# Designing a minibinder for the thioester hydrolase YbgC

The surface this binder covers on acyl-CoA thioester hydrolase YbgC, from Rhodobacterales, comprises a tyrosine-bearing helix, an exposed strand edge and the loops beside them. All structures and outcomes here are computed, with no affinity measurements behind them.

Target sequence: MTHEFPVRVYYEDTDLAGIVYYANYLKFIERGRSEWVRACGIDQMELRARHDIVFAVRRVEADYLRPALFGDDLTVTTGLSALGGARIELDQAVLRGPELLFQARVTLVCLTARGQATRTPAEIRALLSPG

Starting binder, 94 residues: GKESKEEILARGFAFLKELEKEGEIPKSLANMLAHQLILAAYDSAEEIQKVAKKNGLPVIIFDLAEFEESDKKFESNPKYKERFEKLLLELKNA

Structure prediction before any mutation:
């Protein structure tokens, strides 16, 4: 099931050419991931408190396809593409209506407070991938 | 005369390549900034993809921690940022 999160582009998001800065797409999809995790029923503060883990982004593979402009109404999409032991793979995209502007494969990892990779707890795995 | 979009892009790519060679930015950031220049020059997905492929600019792969460090360094150098932003404006106006 693909999660959708709306974003409006403001002047602060754009460069002198009037297009969104490359780094701001990463901020847009980060907000989308945060809302996707919440929609799965996962409280990240409780995850840390009960399991001593956090989700961290390990890797991003990004493809910049078309520019987003000031005033655009964008949709960030997030979907689970794979779930391993410690790794969570997501497909994310930024769209303007039907137009794909940006897409990414994002690798999350579950880390302990000490920064060690650890297996995603069973109850969390069930929430990320029901079935 | 007036430079074409292709000539401005070539100057921009040369600037980014020099920063990469000097260790001022990693290859991943250089590639990302190069995509930003292409996005400023064109608005057709077909042309953007064609130009990126012709110039050997693949899907950008990066470690988020390395990216954040290098982006902060690049953004903190006003000379580099000013030169890059000027290129973006020239491409928009070409």
């Amino acid at each position: 099931m693909t999660h959708e999160f709306p974003v409006r582009v403001y002047y602060e998001d754009t460069d002198l050419a009037g297009i969104v800065y490359y780094a701001n797409y990463l901020k847009f999809i980060e907000r989308g991931r945060s809302e996707w995790v919440r929609a799965c029923g996962i409280d990240q503060m409780e995850l840390r408190a009960r399991h001593d883990i956090v989700f961290a982004v390990r890797r991003v593979e990004a493809d910049y396809l078309r520019p987003a402009l000031f005033g655009d109404d964008l949709t960030v999409t997030t979907g689970l593409s794979a779930l391993g032991g410690a790794r969570i793979e997501l497909d994310q995209a930024v769209l303007r209506g039907p137009e794909l502007l940006f897409q990414a494969r994002v690798t999350l990892v579950c880390l302990t407070a000490r920064g060690q990779a650890t297996r995603t707890p069973a109850e969390i795995r069930a929430l990320l991938s029901p079935g | 005369g007036k430079e074409s979009k292709e000539e401005i892009l070539a100057r921009g790519f040369a600037f980014l390549k020099e920063l990469e060679k000097e260790g001022e930015i990693p290859k991943s950031l250089a590639n990302m900034l190069a995509h930003q220049l292409i996005l400023a020059a064109y608005d057709s997905a077909e042309e953007i993809q064609k130009v990126a492929k012709k110039n050997g600019l693949p899907v950008i792969i990066f470690d988020l921690a390395e990216f954040e460090e290098s982006d902060k360094k690049f953004e903190s150098n006003p000379k580099y940022k000013e030169r890059f932003e000027k290129l973006l404006l020239e491409l928009k106006n070409a």

The binder's second helix lies across target Tyr22 and Tyr64, while its strand pairs with target Val60 and Ala62. Changes are always to the binder, and each variant is compared with the baseline, the best design so far.

## Glutamine in place of Phe74

Phe74, in the binder's fourth helix, makes no consistent target contact. The variant is predicted to bind much more weakly and has no reliable docked position. Contacts do not explain this; the ring may support the binder's own fold.

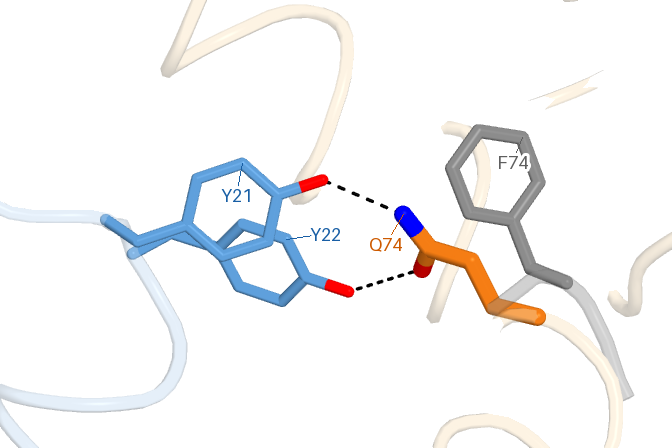
Glutamine in place of Phe74 near target Tyr21 and Tyr22, with the old side chain gray, the new orange and the target blue. The close-ups each come from a single predicted structure, whose polar contacts are dashed; some don't hold up in repeat predictions, and the text doesn't count them.

## Arginine in place of Leu29, tryptophan in place of Ile61

Leu29, in the second helix, rests on target Tyr22; Ile61, in the strand, meets target Arg59 and Glu61. Predicted binding is greatly reduced, and the binder's placement becomes uncertain. Charge at a hydrophobic contact or extra bulk on the strand could be responsible.

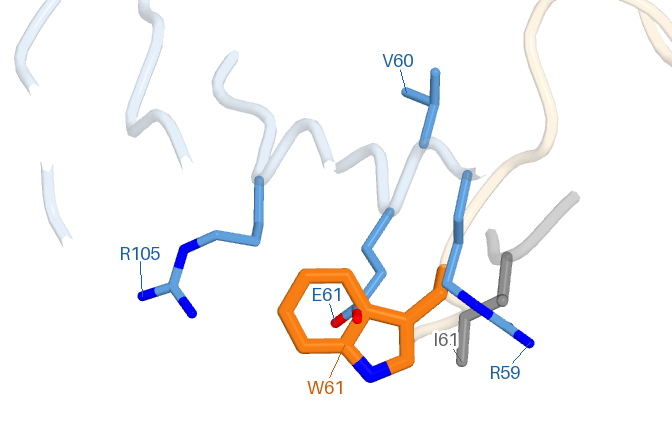
Tryptophan in place of Ile61, overlaid on the earlier pose, with target Arg59, Val60 and Glu61.

## Alanine in place of Val59, methionine in place of Asp63

These loop residues flank the binder's strand. Val59 grazes target Glu61, Ala62 and Asp63, and binder Asp63 brushes target Arg58. The variant is a far poorer predicted binder, with no dependable docking. Such light contacts explain little, though either change might unsettle the strand.

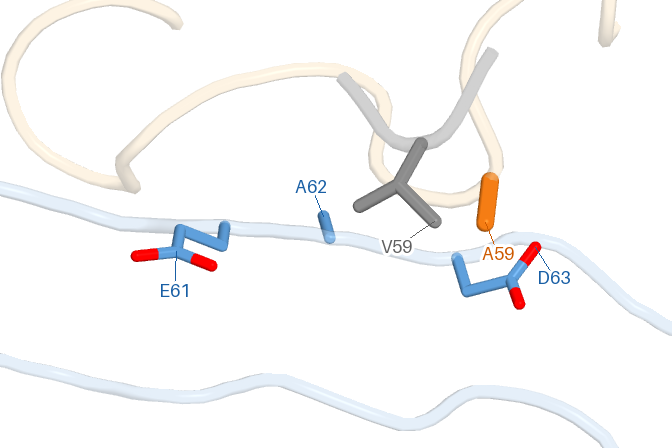
Alanine in place of Val59, overlaid on the earlier pose, with target Glu61, Ala62 and Asp63.

## Arginine in place of Tyr42, asparagine in place of Leu88

Tyr42, in a loop, skims target Pro67, and Leu88, in the fifth helix, leans on target Asp15. Predicted binding drops sharply, leaving no trustworthy model of the complex. Both changes remove hydrophobic surface, which may cost packing.

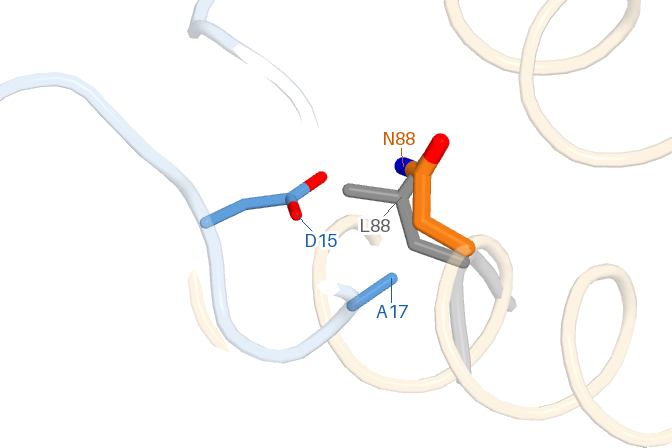
Asparagine in place of Leu88, with target Asp15 and Ala17.

## Phenylalanine in place of Leu39

Leu39, in the second helix, touches target Tyr64, Arg66 and Pro67. This variant is predicted to bind much more tightly and becomes the baseline. The ring keeps those partners and adds target Ile19 and Leu65, probably filling the space between the target's loops more completely.

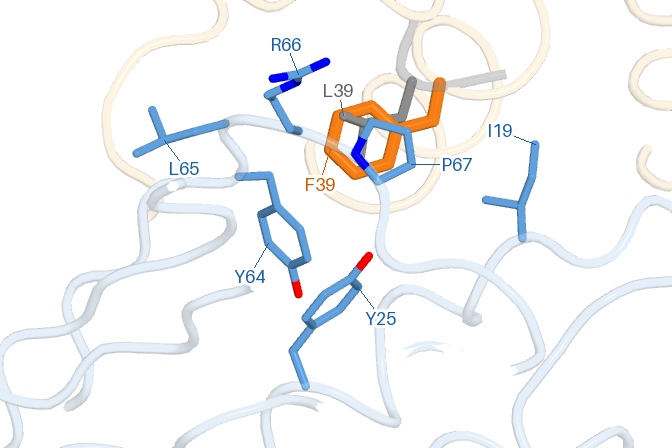
Phenylalanine in place of Leu39, with target Ile19, Tyr64, Leu65, Arg66 and Pro67.

## Leucine in place of Ala40, leucine in place of Ile60

Ala40, in the second helix, grazes target Ile19. Ile60 shares a backbone hydrogen bond with target Ala62 and lies against target Tyr64. Predicted binding is much reduced. Leu40 reaches target Ala17 and Ile19, but Leu60 trades both its contacts for target Glu61, and binder Phe67 leaves target Ala23. Disturbed strand pairing is a plausible cause, though neither change is isolated.

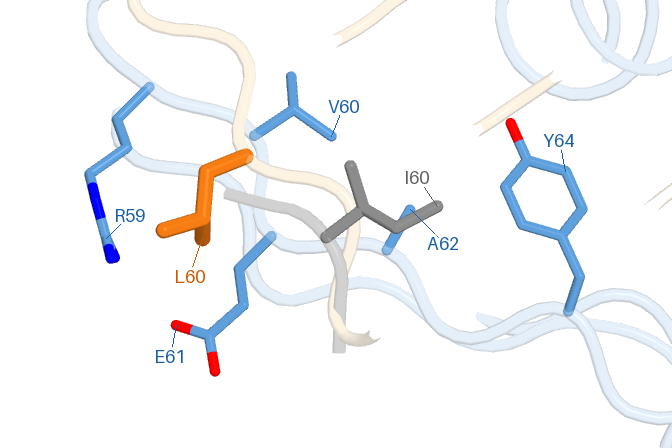
Leucine in place of Ile60, with target Val60, Glu61, Ala62 and Tyr64.

## Methionine in place of Glu75

In the baseline, Glu75 of the fourth helix hydrogen-bonds to target Tyr22. Predicted binding is essentially unchanged, and the baseline stays. Methionine instead settles against target Tyr21, so the bond seems either dispensable or offset by new packing.

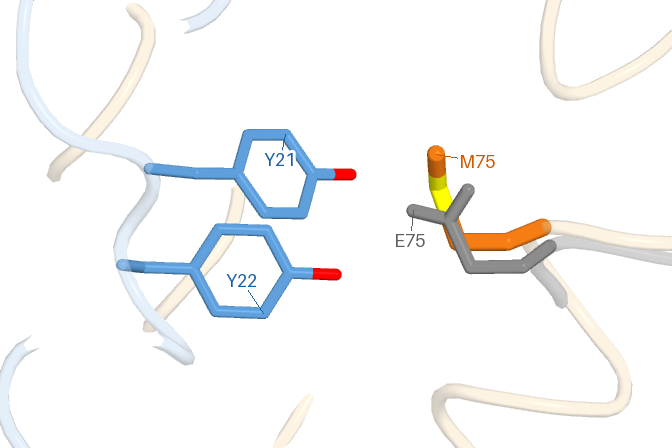
Methionine in place of Glu75, with target Tyr21 and Tyr22.

## Tyrosine in place of Phe39, tyrosine in place of Phe67

Phe39 sits among target Ile19 and Tyr64 through Pro67; Phe67, in the fourth helix, covers target Tyr22, Ala23 and Leu26. The result is a far poorer predicted binder. Tyr39 hydrogen-bonds to the backbone of target Leu65 and Arg66 but stops packing against target Tyr64 and Leu65. Tyr67 loses target Ala23, and binder Asp43 loses its backbone bond to target Arg66. The new bonds may not repay the cost of accommodating hydroxyls at one or both sites.

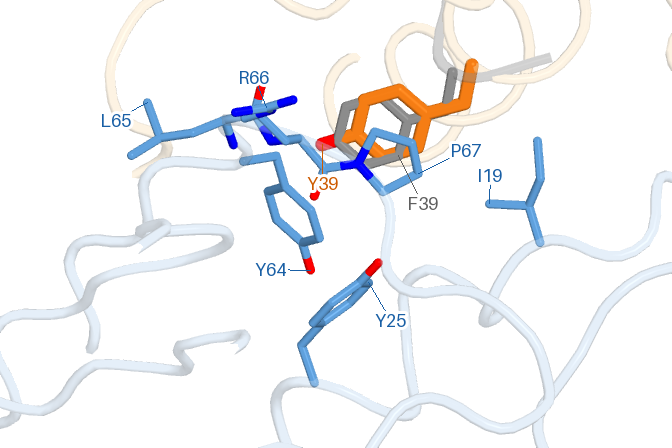
Tyrosine in place of Phe39, with target Ile19, Tyr64, Leu65, Arg66 and Pro67.

## Glutamate in place of Ala40, tyrosine in place of Ile48

Ala40 lightly touches target Ile19, and Ile48, in the third helix, now only skims target Leu65, Arg66 and Pro67. The variant is predicted to bind far more weakly. Glu40 lands near the like-charged target Asp15, while Tyr48 merely brushes target Leu65. Binder Gln36 loses its bond to the target Val20 backbone and its packing against target Tyr22. Repulsion may contribute, but so may tyrosine's bulk.

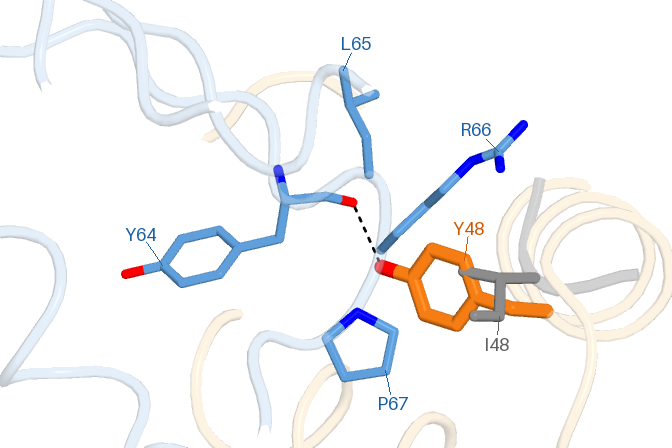
Tyrosine in place of Ile48, with target Tyr64, Leu65, Arg66 and Pro67.

## Isoleucine in place of Phe62

Phe62, in the strand, presses against target Leu26 and Val60 and shares a backbone hydrogen bond with the latter. Predicted binding holds about steady, so the baseline is retained. Isoleucine preserves these contacts, and binder Leu64 additionally reaches target Val60. An aromatic ring appears unnecessary here.

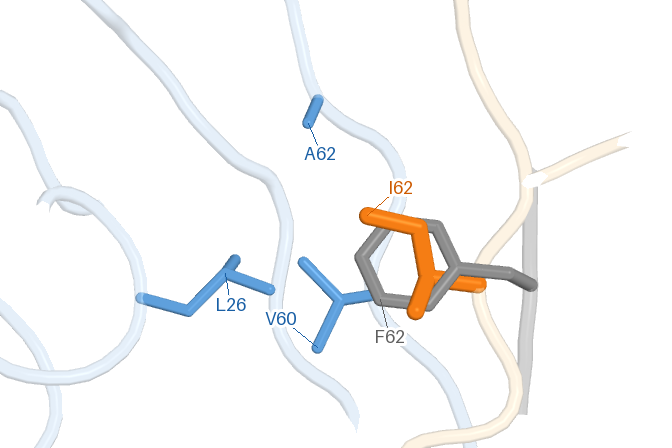
Isoleucine in place of Phe62, with target Leu26, Val60 and Ala62.

## Methionine in place of Phe62

The same ring, lying on target Leu26 and Val60, is replaced again. Predicted binding is greatly reduced. Methionine keeps the same contacts, and only binder Ile61's touch on target Glu61 disappears, which hardly explains the drop. Perhaps the stiffer, strand-favoring phenylalanine and isoleucine brace this segment better.

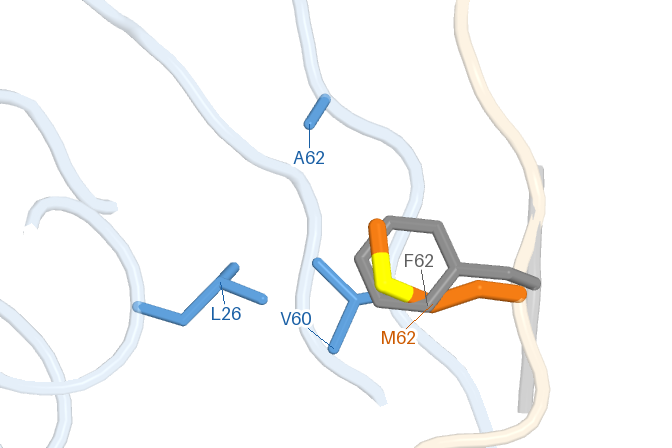
Methionine in place of Phe62, with target Leu26, Val60 and Ala62.

## Methionine in place of Phe67

Phe67 spans Tyr22, Ala23 and Leu26 on the target's helix. The variant is a poorer predicted binder. Methionine only grazes target Leu26, suggesting that a slender chain cannot cover this patch as the ring does.

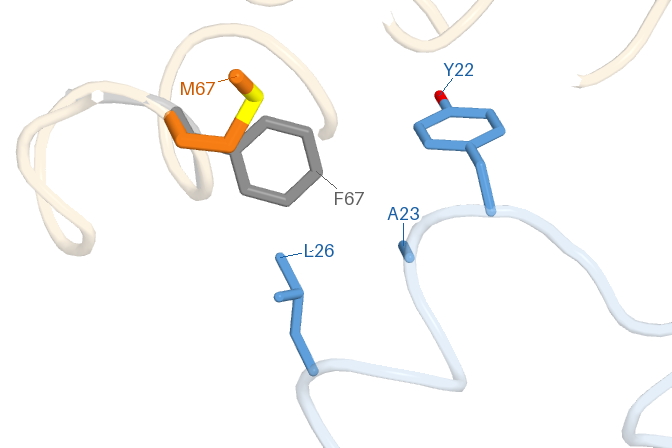
Methionine in place of Phe67, with target Tyr22, Ala23 and Leu26.

## Methionine in place of Phe39

Phe39 bridges target Ile19 and the stretch from Tyr64 to Pro67. This variant is predicted to bind much more weakly. Methionine retains only target Tyr64 and Pro67, and binder Met32 slips off target Tyr64. As with leucine, hydrophobicity without the ring's breadth seems to underfill the site.

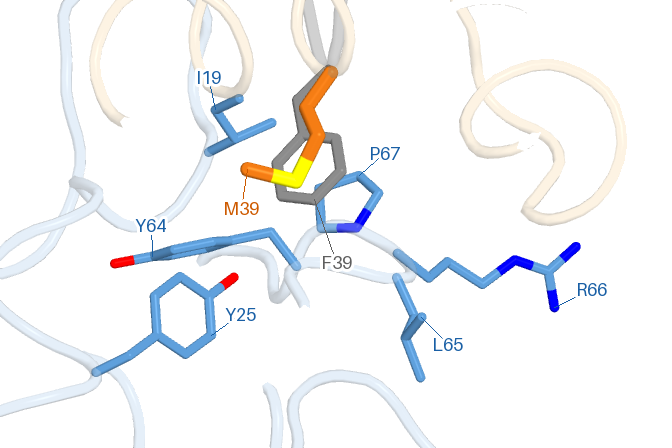
Methionine in place of Phe39, with target Ile19, Tyr64, Leu65, Arg66 and Pro67.

## Methionine in place of Leu64, isoleucine in place of Phe74

In the fourth helix, Leu64 rests on target Val57, and Phe74 now brushes target Tyr22. Predicted binding falls steeply. Met64 adds target Val60, and Ile74 grazes target Tyr21, but binder Gln36 stops packing against both tyrosines and binder Asp71 against Tyr22. This would fit a supporting role for Phe74, as inferred from the glutamine variant, although Met64 may share the blame.

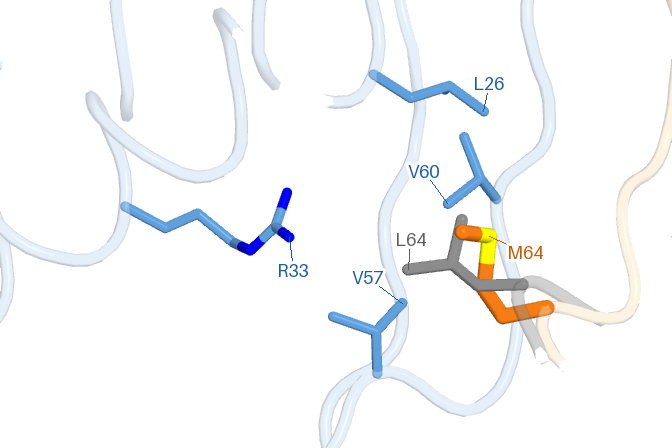
Methionine in place of Leu64, with target Leu26, Arg33, Val57 and Val60.

## Proline in place of Ala45, proline in place of Val59

Ala45, in the third helix, touches target Arg66, and Val59 now lies against target Glu61. Predicted binding is improved, and this variant, still carrying Phe39, becomes the baseline. Both prolines keep the same partners. Proline restricts backbone motion, so one or both may hold the binder nearer its bound shape.

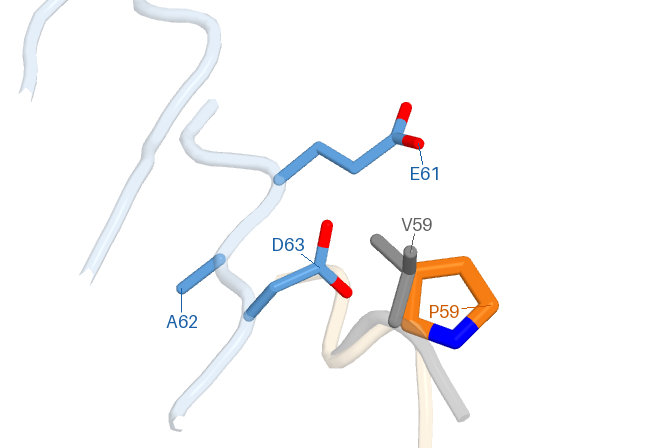
Proline in place of Val59, with target Glu61, Ala62 and Asp63.

## Isoleucine in place of Leu37

Leu37, in the second helix, has no lasting target contact. The variant is predicted to bind more weakly. Isoleucine makes none either, yet binder Phe39 loses target Ile19 while binder Glu85 gains packing against target Tyr21. Branching near the backbone may shift the helix slightly.

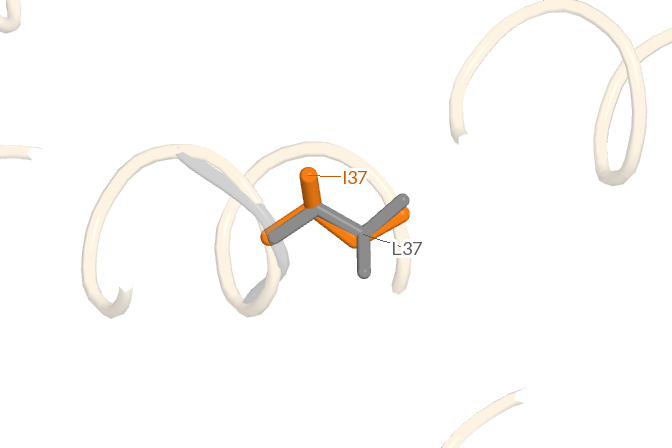
Isoleucine in place of Leu37, with no target residue near enough to draw.

## Tyrosine in place of Pro59

Pro59 meets target Glu61 just before the binder's strand. The variant is a much poorer predicted binder. Tyrosine keeps that contact and adds target Asp63, and binder Ile48 reaches target Pro67. These gains do not explain the outcome; lost rigidity or excess bulk might.

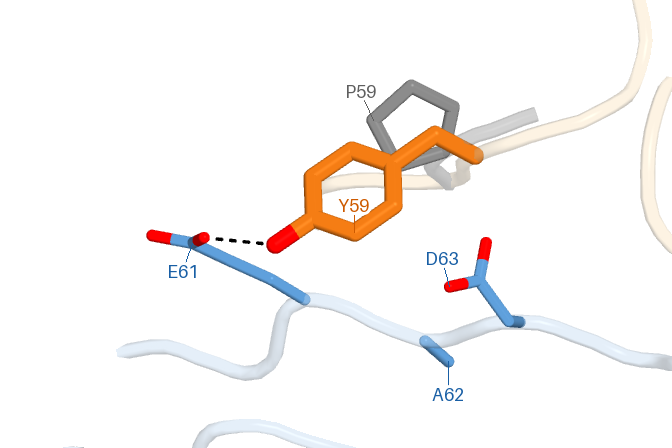
Tyrosine in place of Pro59, with target Glu61, Ala62 and Asp63.

## What this target wants from a binder

The best design carries phenylalanine in place of Leu39 and prolines in place of Ala45 and Val59. It is predicted to bind much more tightly than the starting design, with a confidently modelled interface.

Final binder: GKESKEEILARGFAFLKELEKEGEIPKSLANMLAHQLIFAAYDSPEEIQKVAKKNGLPPIIFDLAEFEESDKKFESNPKYKERFEKLLLELKNA

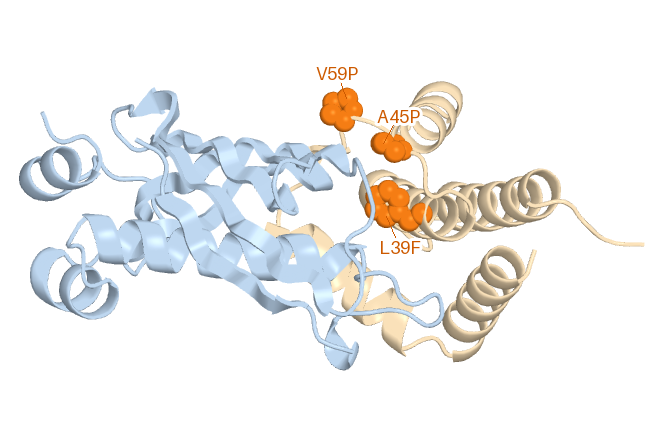
The final complex, target pale blue and binder pale orange, with side chains that differ from the start as orange spheres.

The predictions favor phenylalanine at binder position 39, between target Ile19 and Tyr64 through Pro67, and at position 67, over the target's helix. They favor a strand paired with target Val60 and Ala62, keeping isoleucine at binder position 60 and phenylalanine or isoleucine at 62. Around target Tyr22, the model retains hydrophobic binder Leu29, Met32 and Leu33 and hydrogen-bonding binder Gln36 and Asp71, though none is varied alone. The prolines are favored as a pair, while binder position 75 accepts glutamate or methionine.

The predictions disfavor methionine at binder positions 39, 62 and 67, tyrosine at 59, and the changes tried at Leu37 and Phe74, despite their scant target contact. Paired changes suggest, less firmly, avoiding negative charge near target Asp15 and hydroxyls on the rings at binder positions 39 and 67.